The target is an ABM domain-containing protein.

Target sequence: MTISVIANIKAKSDQKETLEALLKSVIEPTLQEEGCLKYELYISENDSSRYFFLEEWRSREDLNIHLASDYIQSLFGNIQSLIESSDIVEIKKI

Starting antibody Fv, with VH and VL each numbered sequentially: VH: EVQLVESGGGLVQPGGSLRLSCAASGFSIEKYGIHWVRQAPGKGLEWVGLIFQLFSDIIYDPKFQDRATISADNSKNTAYLQMNSLRAEDTAVYYCARGKGVILRYWGQGTLVTVSS VL: DIQMTQSPSSLSASVGDRVTITCRASRDINYRVNWYQQKPGKAPKVLIYYASRLAEGVPSRFSGSGSGTDYTLTISSLQPEDFATYYCLQIYRFLATFGQGTKVEIK

The predicted pose of the binder on its target:
Amino acid sequence: MTISVIANIKAKSDQKETLEALLKSVIEPTLQEEGCLKYELYISENDSSRYFFLEEWRSREDLNIHLASDYIQSLFGNIQSLIESSDIVEIKKI
Amino acid sequence: EVQLVESGGGLVQPGGSLRLSCAASGFSIEKYGIHWVRQAPGKGLEWVGLIFQLFSDIIYDPKFQDRATISADNSKNTAYLQMNSLRAEDTAVYYCARGKGVILRYWGQGTLVTVSS
Amino acid sequence: DIQMTQSPSSLSASVGDRVTITCRASRDINYRVNWYQQKPGKAPKVLIYYASRLAEGVPSRFSGSGSGTDYTLTISSLQPEDFATYYCLQIYRFLATFGQGTKVEIK
């Protein structure tokens, strides 16, 4: 059973470039994970400071391994001062 | 091919200092966590700390916080461990290892540091 | 700061034996444990990651299990090349801790 995730991340106005660089930096290593089925970063066309990850994971365990990875833990620790808000939700197609 | 080669070990007197090098090839050290691990003769593995340049993270085991400095020189693709105020119990083989995800898969061969008078 | 207590510290076994090594964390580590094999004069080699996942190229006679604070490495049928020292390692948030090791010796 696959897990689909949307992460909605809003940058502080003066931190957009720094945040974007860090978010991009985890795309390649994430795509190399065996359990990663989709990992795409988008920017809102209506709010240039708002980013979205669209993700799909092979299993709950694979998502948990991703969240435990050194680069994701480092990402989360380093973006807190750069973001205004974040909202990470699991979704399913209806 | 991913490789790590430690160097800079040797004999040091108590109270002295030493800087170890971890030369990397086959990957850029700024993109991965580089860990230092040591092993006293006949003893177990002991984690010293890491540097993860991509995120500006440098983390130490608290027992080494006051005496160790981990750094890197990207032009040489090399990480460093500086140890100060050395004691006999710091005698060990020092390894560097590359982290990726949840795994320390690639390790160097180790370099021996001997602290004796 | 998480402590890892590994047992036994050593054991003697014969080829073909089932071997079990345990590691106890001072608090819940939520599967964040890896198992390493080390032979004399060599660097450690990863066997198991995330408590139960077999690392690439590692024989299927190695397996890992556990949850919470208690984790186990099992070798189902010991082979001559398996005589080595085994370590558990946890990495939680930015700190890593090895167990003290288990030496597996030929009987």

All structures and binding effects described here come from computation, not from experiment.

## Round 1

Under VH Leu54Phe/VL Tyr50Phe/VL Phe94Met, interaction with the target is predicted to be strongly disfavoured. In the starting design, our current lead, VH Leu54 rests on target Ser25, VL Tyr50 on Glu61, Asn64 and Ile65, and VL Phe94 on Gln73. The variant has no reliable bound structure, so we cannot tell whether added bulk, a lost hydroxyl or a lost ring is responsible.

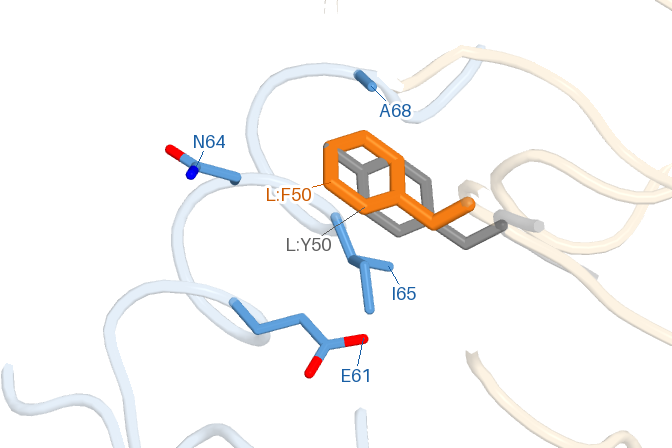
VL Tyr50Phe, with the old side chain gray, the new one orange, and target Glu61, Asn64, Ile65 and Ala68 blue. In every panel, a dashed line is a polar contact in that particular model; a bond that most other predictions lack is treated as absent in the text.

## Round 2

The VH Gly101Ser/VH Val102Ile/VL Ala55Val variant loses much of its predicted affinity. In CDR-H3, the Gly101 backbone hydrogen-bonds to target Asp70, while Val102 packs against Ile65 and Ala68. VL Ala55 has no stable contact. Isoleucine may crowd a spot that suits valine, but without a dependable model this is only an inference.

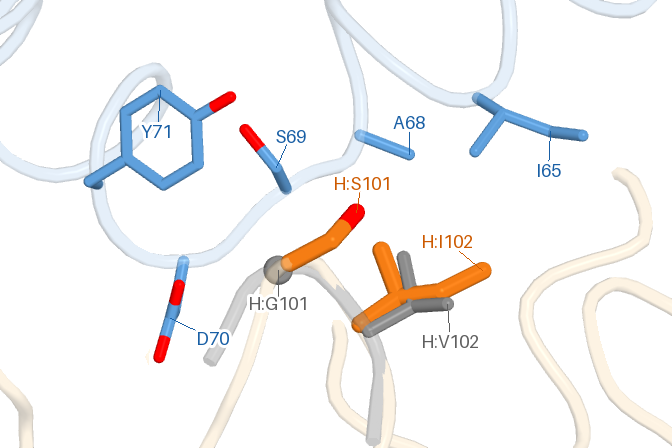
VH Gly101Ser/Val102Ile beside target Ile65, Ala68, Ser69, Asp70 and Tyr71.

## Round 3

With VH Phe55Leu/Gly101Tyr, predicted binding moves sharply downward. Phe55, in CDR-H2, lies against the target's helical residues Leu22, Tyr71, Ser74, Leu75 and Asn78. Leucine is also hydrophobic but lacks the broad, flat face of a ring. Meanwhile, tyrosine adds considerable bulk where the CDR-H3 backbone approaches Asp70. Either could explain why no convincing complex emerges.

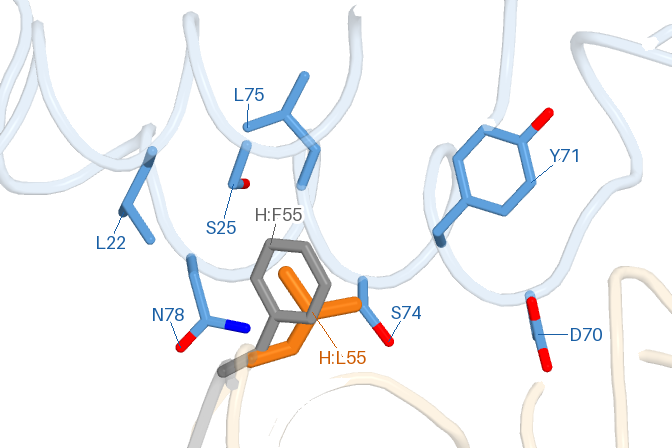
VH Phe55Leu, overlaid on the earlier pose, with target Leu22, Tyr71, Ser74, Leu75 and Asn78.

## Round 4

Under VH Lys100Asn/Gly101Lys, the modelled interaction is heavily disfavoured. Lys100 hydrogen-bonds to target Gln32, which the shorter asparagine may not reach. Lysine at 101 might look like a partner for target Asp70, but a complementary charge helps only if the side chain fits. The binding mode becomes too uncertain to check.

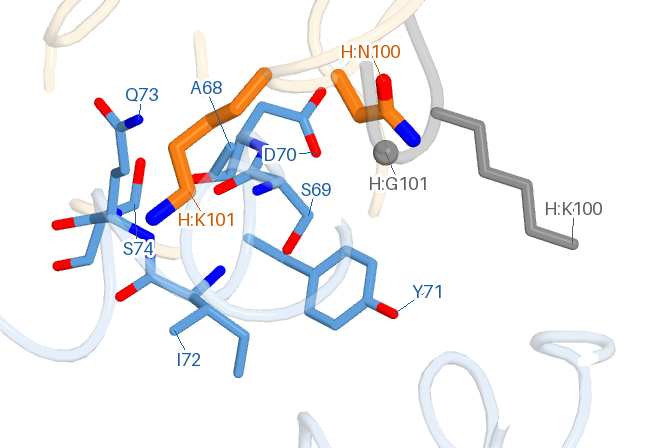
VH Lys100Asn/Gly101Lys, overlaid on the earlier pose, near target Ser69, Asp70 and Tyr71.

## Round 5

The VH Phe52His/Val102Ile variant is expected to lose a great deal of affinity. Phe52, in CDR-H2, packs against target Asp70, Tyr71 and Ser74, and histidine offers a smaller, more polar ring. No trustworthy structure results. Val102Ile has now appeared in two steep declines, which casts suspicion on extra bulk beside Ile65 and Ala68 without isolating it.

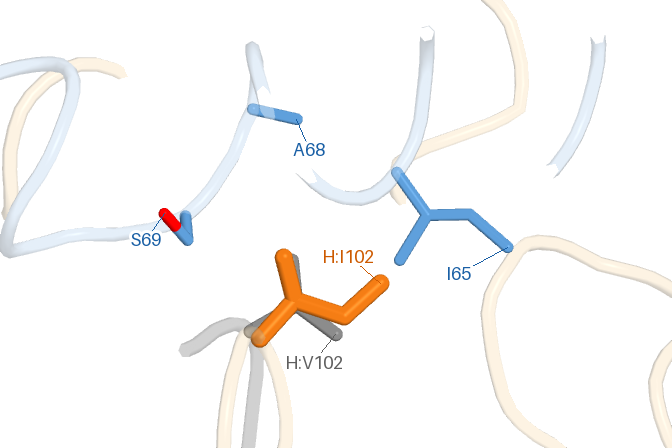
VH Val102Ile with target Ile65, Ala68 and Ser69.

## Round 6

For VH Phe55Met/VH Asp57Leu/VL Tyr50His, the predicted direction of binding is steeply downward. Flexible methionine replaces the ring at VH 55, and leucine cannot make Asp57's hydrogen bonds to target Ser74 and Asn78. Histidine at VL 50 offers less surface to Glu61, Asn64 and Ile65. The complex cannot be modelled with confidence, and all three remain plausible causes.

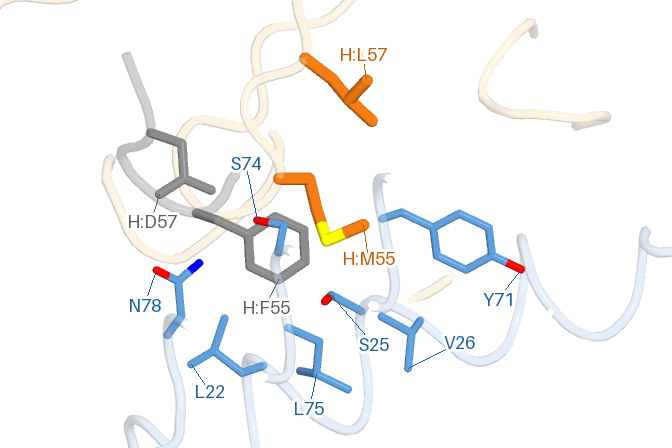
VH Phe55Met/Asp57Leu with target Leu22, Tyr71, Ser74, Leu75 and Asn78.

## Round 7

Under VH Phe55Ile/VL Arg32Tyr/VL Arg53Leu, binding is predicted to be greatly disfavoured. VL Arg32 rests on target Ala68. VL Arg53, in CDR-L2, packs on Glu61 and Ile65 and forms salt bridges with Glu61 and Asp62. Leucine would remove a possible repulsion from nearby target Arg58, but also both salt bridges. With the VH 55 ring gone too and no credible pose, we cannot divide the blame.

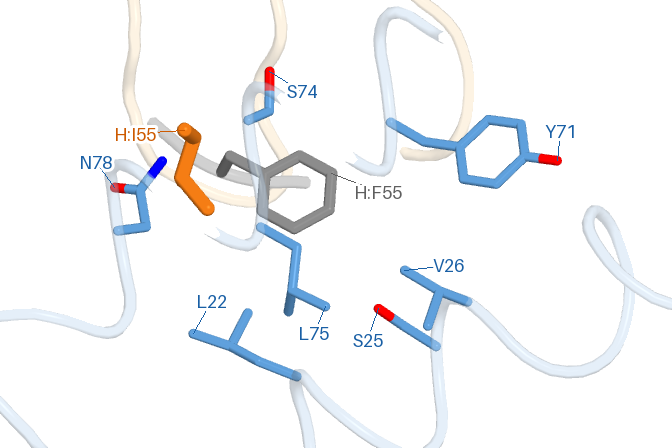
VH Phe55Ile, overlaid on the earlier pose, with target Leu22, Val26, Tyr71 and Leu75.

## Round 8

The VH Gly99Ser/Gly101Ser variant gains predicted affinity and becomes the current lead. Gly99 only grazes target Asp70, whereas Ser99 hydrogen-bonds to it, as a small hydroxyl beside a carboxylate readily can. Ser101 keeps the backbone-to-backbone bond with Asp70, although glycine's other bond to that residue disappears, as does the bond from VH Asp57 to Asn78.

The Ser99 bond is the likeliest source of the gain. Notice that Gly101Ser also appeared in round 2: a mutation in a poor combination need not be harmful in every setting.

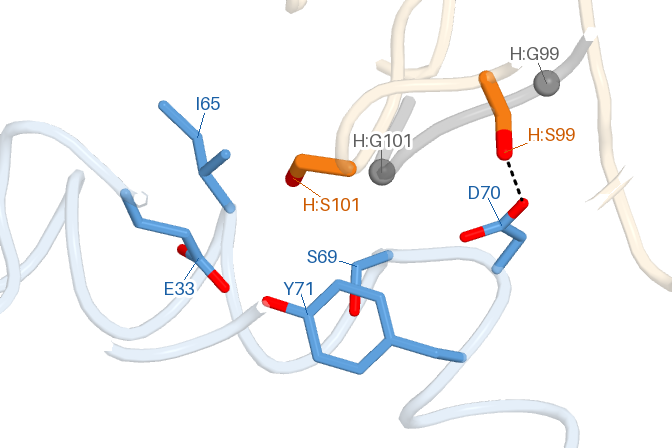
VH Gly99Ser/Gly101Ser with target Glu33, Ser69, Asp70 and Tyr71.

## Round 9

VH Ser101Val/Val102Pro sends predicted binding far downward from the new lead. Ser101 supplies the backbone bond to target Asp70, and Val102 covers Ile65 and Ala68. Branched valine and rigid proline both restrict the backbone, so they may distort this stretch of CDR-H3, though there is no reliable structure to confirm it.

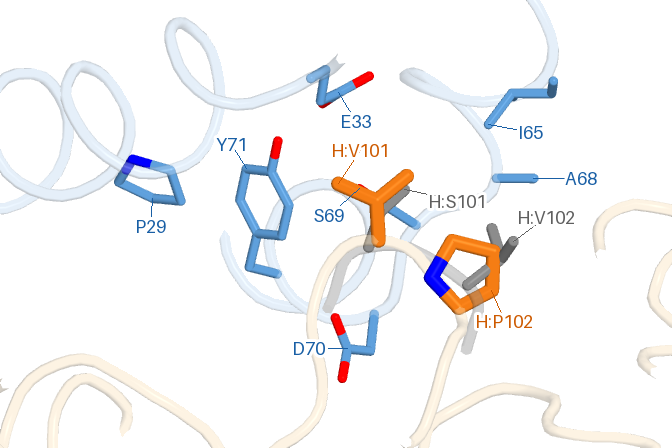
VH Ser101Val/Val102Pro with target Ile65, Ala68, Ser69 and Asp70.

## Round 10

Under VH Tyr32Met/Phe55Asn, the computed interaction is severely disfavoured. VH Tyr32, in CDR-H1, only brushes target Gln32, whereas Phe55 covers a largely hydrophobic patch around Leu22, Tyr71 and Leu75. Small, polar asparagine is a poor match for that surface and is the stronger suspect, but the variant's placement is unresolved.

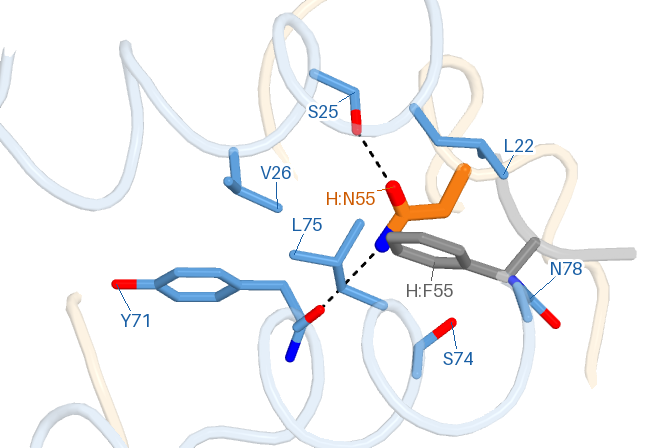
VH Phe55Asn with target Leu22, Val26, Tyr71 and Leu75.

## Round 11

The VH Phe55Val/VH Ser101Lys/VL Tyr50Phe variant suffers a large loss of predicted affinity. Valine probably underfills the Phe55 patch, lysine puts a long chain beside the backbone bond to target Asp70, and VL 50 loses its hydroxyl near Glu61 and Asn64. Again no dependable complex appears. Every replacement of Phe55 has fared badly, although always alongside other mutations.

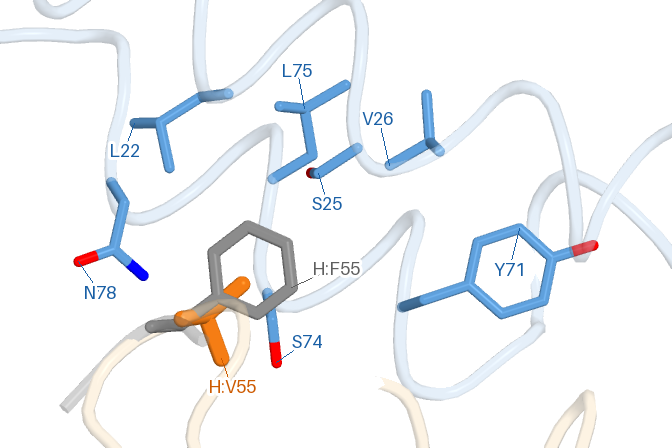
VH Phe55Val, overlaid on the earlier pose, with target Leu22, Tyr71 and Leu75.

## Round 12

With VH Ser99Thr/VL Ser52Tyr, predicted binding shows no clear movement, so the current lead stays. Threonine preserves the hydrogen bond to target Asp70 and adds some packing against it. VL 52 makes only glancing contact with Glu61 as either serine or tyrosine. This suggests that the hydroxyl is what matters at VH 99, with an extra methyl group tolerated.

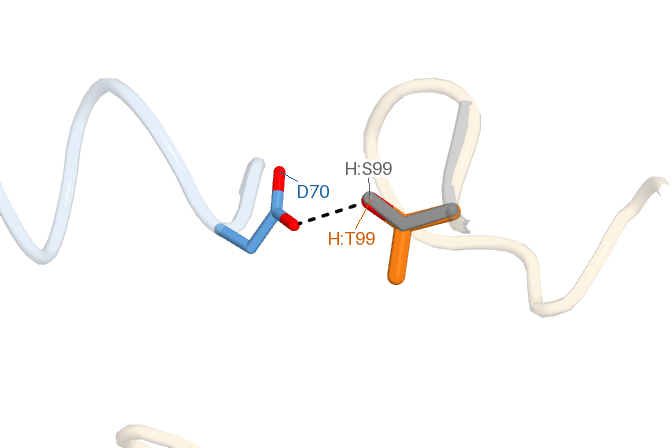
VH Ser99Thr beside target Asp70.

## Round 13

Under VH Phe52Asp/VL Phe94Leu, interaction with the target is expected to be strongly disfavoured. In the current lead, VL Phe94 packs on target Gln73 and Ser74, and leucine at least remains hydrophobic. Aspartate at VH 52, however, gives up a ring against Tyr71 and brings negative charge close to target Asp70. Repulsion is a reasonable inference, though the model is too uncertain to show it.

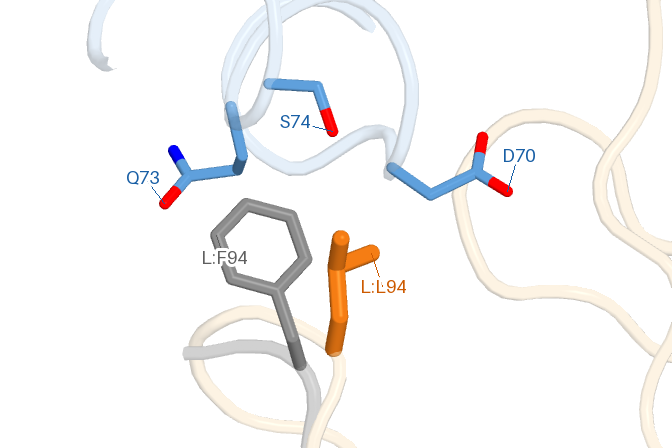
VL Phe94Leu, overlaid on the earlier pose, with target Asp70, Gln73 and Ser74.

## Round 14

The VH Asp57Leu/Ser101Asn variant is computed to lose affinity by a wide margin. Leucine cannot keep Asp57's remaining hydrogen bond, to target Ser74, and asparagine enlarges the residue whose backbone meets Asp70. No convincing pose is found. Both mutations repeat changes of a kind seen in earlier declines, so neither can be singled out.

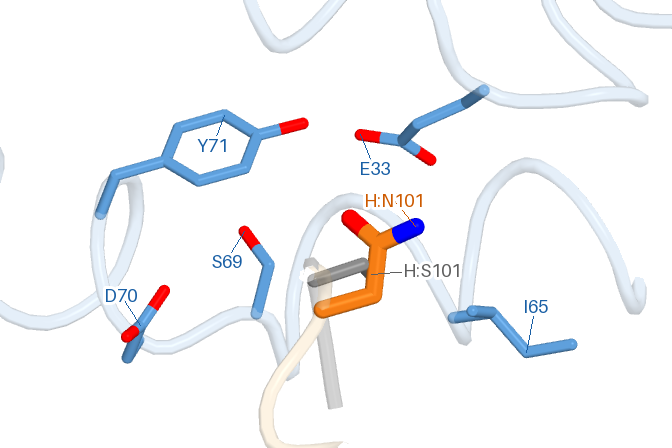
VH Ser101Asn, overlaid on the earlier pose, with target Glu33, Ser69 and Asp70.

## Round 15

For VL Phe94Arg/Leu95Gln, the predicted direction of binding is upward, and this pair joins the current lead. Phe94, in CDR-L3, packs on target Gln73 and Ser74. Arginine keeps the packing on Ser74 and adds a hydrogen bond to it, which plausibly suits this polar face of the helix. Position 95 has no persistent target contact before or after, so its contribution is unknown.

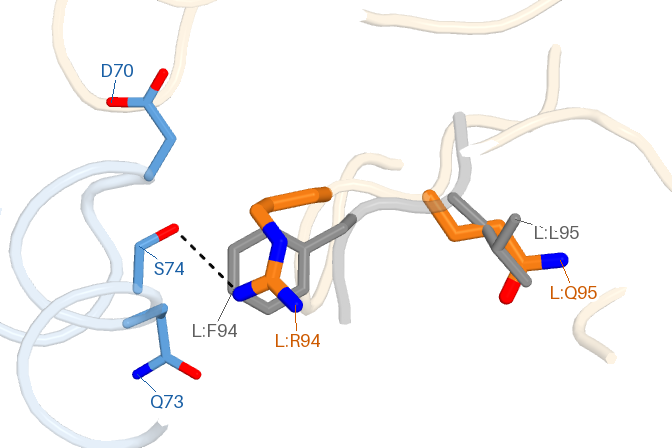
VL Phe94Arg/Leu95Gln with target Asp70, Gln73 and Ser74.

## Round 16

Under VL Tyr92Gly/Arg93Asn/Ala96Tyr, the predicted interaction is favoured, and all three mutations are carried forward. Tyr92 has no stable target contact, but the backbone of Gly92 hydrogen-bonds to Gln73. Position 93 still only skims Gln73, and Tyr96 comes lightly against Asp70, where alanine had no lasting contact.

The effects reach VH as well. His35 gains a hydrogen bond to target Asp70, Asp57 packs on Ser74 and Val102 on Ser69, while Ser101 loses its backbone bond to Asp70. Reshaping CDR-L3 appears to reseat the whole Fv, and no single mutation can take the credit.

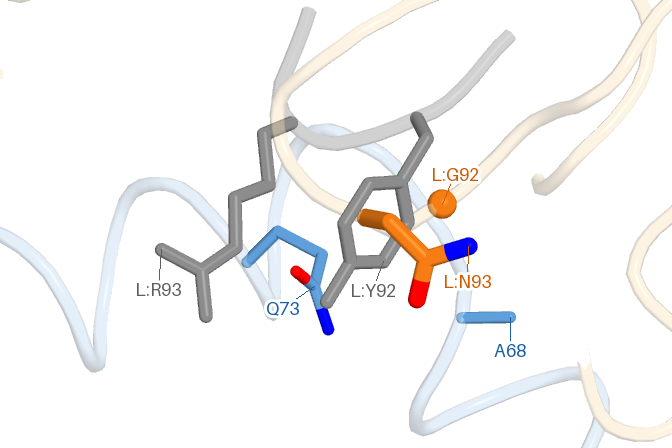
VL Tyr92Gly/Arg93Asn with target Ala68 and Gln73.

## Round 17

The VH Phe52His/VL Arg94Leu variant gains predicted affinity and becomes the current lead. His52 keeps the packing on target Tyr71 but gives up Asp70 and Ser74. VL Arg94, which by now packs on Gln73 and hydrogen-bonds to its backbone, yields to a leucine that packs on both Asp70 and Gln73.

In CDR-H1, VH Lys31 gains a salt bridge to target Glu28, and VH Tyr32 hydrogen-bonds to Glu28 and packs on Pro29. These gains may outweigh the lost bonds to Gln73 from VL Arg94 and Gly92, and the lost packing of VH Asp57 on Ser74. His52 and Leu94 each appeared in a steep decline, in rounds 5 and 13, so their value seems to depend on their surroundings.

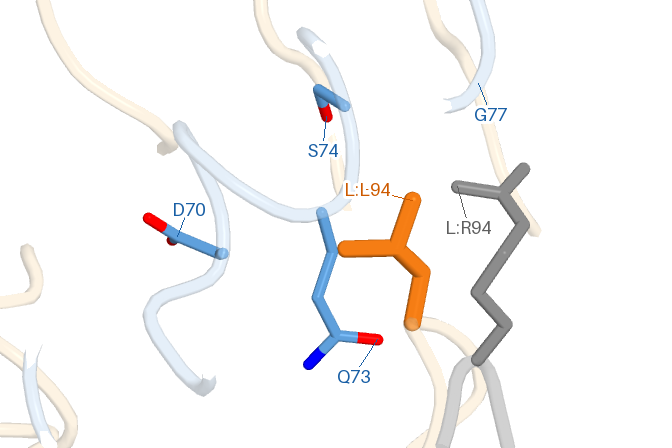
VL Arg94Leu with target Asp70, Gln73, Ser74 and Gly77.

## The resulting design

The round 17 design is the best overall, with a confidently modelled interface and far better predicted binding than the start. It carries VH Phe52His/Gly99Ser/Gly101Ser and VL Tyr92Gly/Arg93Asn/Phe94Leu/Leu95Gln/Ala96Tyr.

Final sequence: VH: EVQLVESGGGLVQPGGSLRLSCAASGFSIEKYGIHWVRQAPGKGLEWVGLIHQLFSDIIYDPKFQDRATISADNSKNTAYLQMNSLRAEDTAVYYCARSKSVILRYWGQGTLVTVSS VL: DIQMTQSPSSLSASVGDRVTITCRASRDINYRVNWYQQKPGKAPKVLIYYASRLAEGVPSRFSGSGSGTDYTLTISSLQPEDFATYYCLQIGNLQYTFGQGTKVEIK

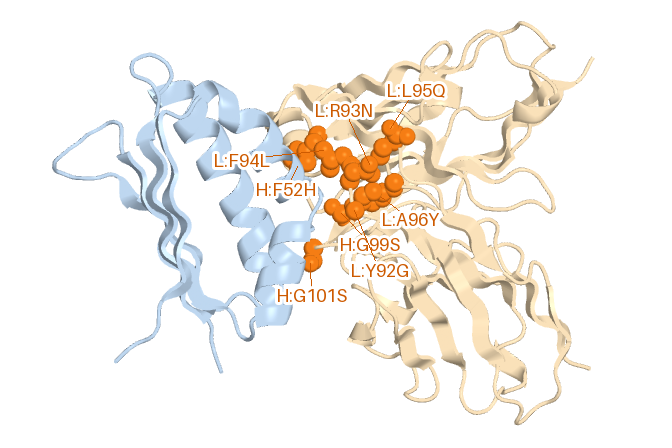
The final complex, with the target pale blue, the binder pale orange and side chains that differ from the start as orange spheres.

## What this target wants

The predictions favour an aromatic anchor, VH Phe55, on the patch formed by target Leu22, Val26, Tyr71 and Leu75, with a second ring at VH 52 against Tyr71. Around target Asp70 they favour hydrogen-bond donors: serine or threonine at VH 99, joined by VH His35. VH 101 does best when small, and its serine finishes against Glu33.

Target Ile65 and Ala68 are covered by compact VH Val102, helped by VL Tyr49 and Tyr50 on Ile65 and VL Arg32 on Ala68. Positive side chains meet the acidic patches, VL Arg53 at Glu61 and Asp62 and VH Lys31 at Glu28. VH Asp57 hydrogen-bonds to Ser74 and Asn78. Target Gln73 takes a backbone bond from VL Ile91 and packing from VL 94, where arginine and then leucine each feature in a gain.

Since every round combines mutations, the warnings are inferences. The predictions argue against removing the ring at VH 55 or the polar group at VH 57, exceeding serine's size at VH 101, putting isoleucine or proline at VH 102, replacing VL Tyr50, and placing negative charge beside target Asp70.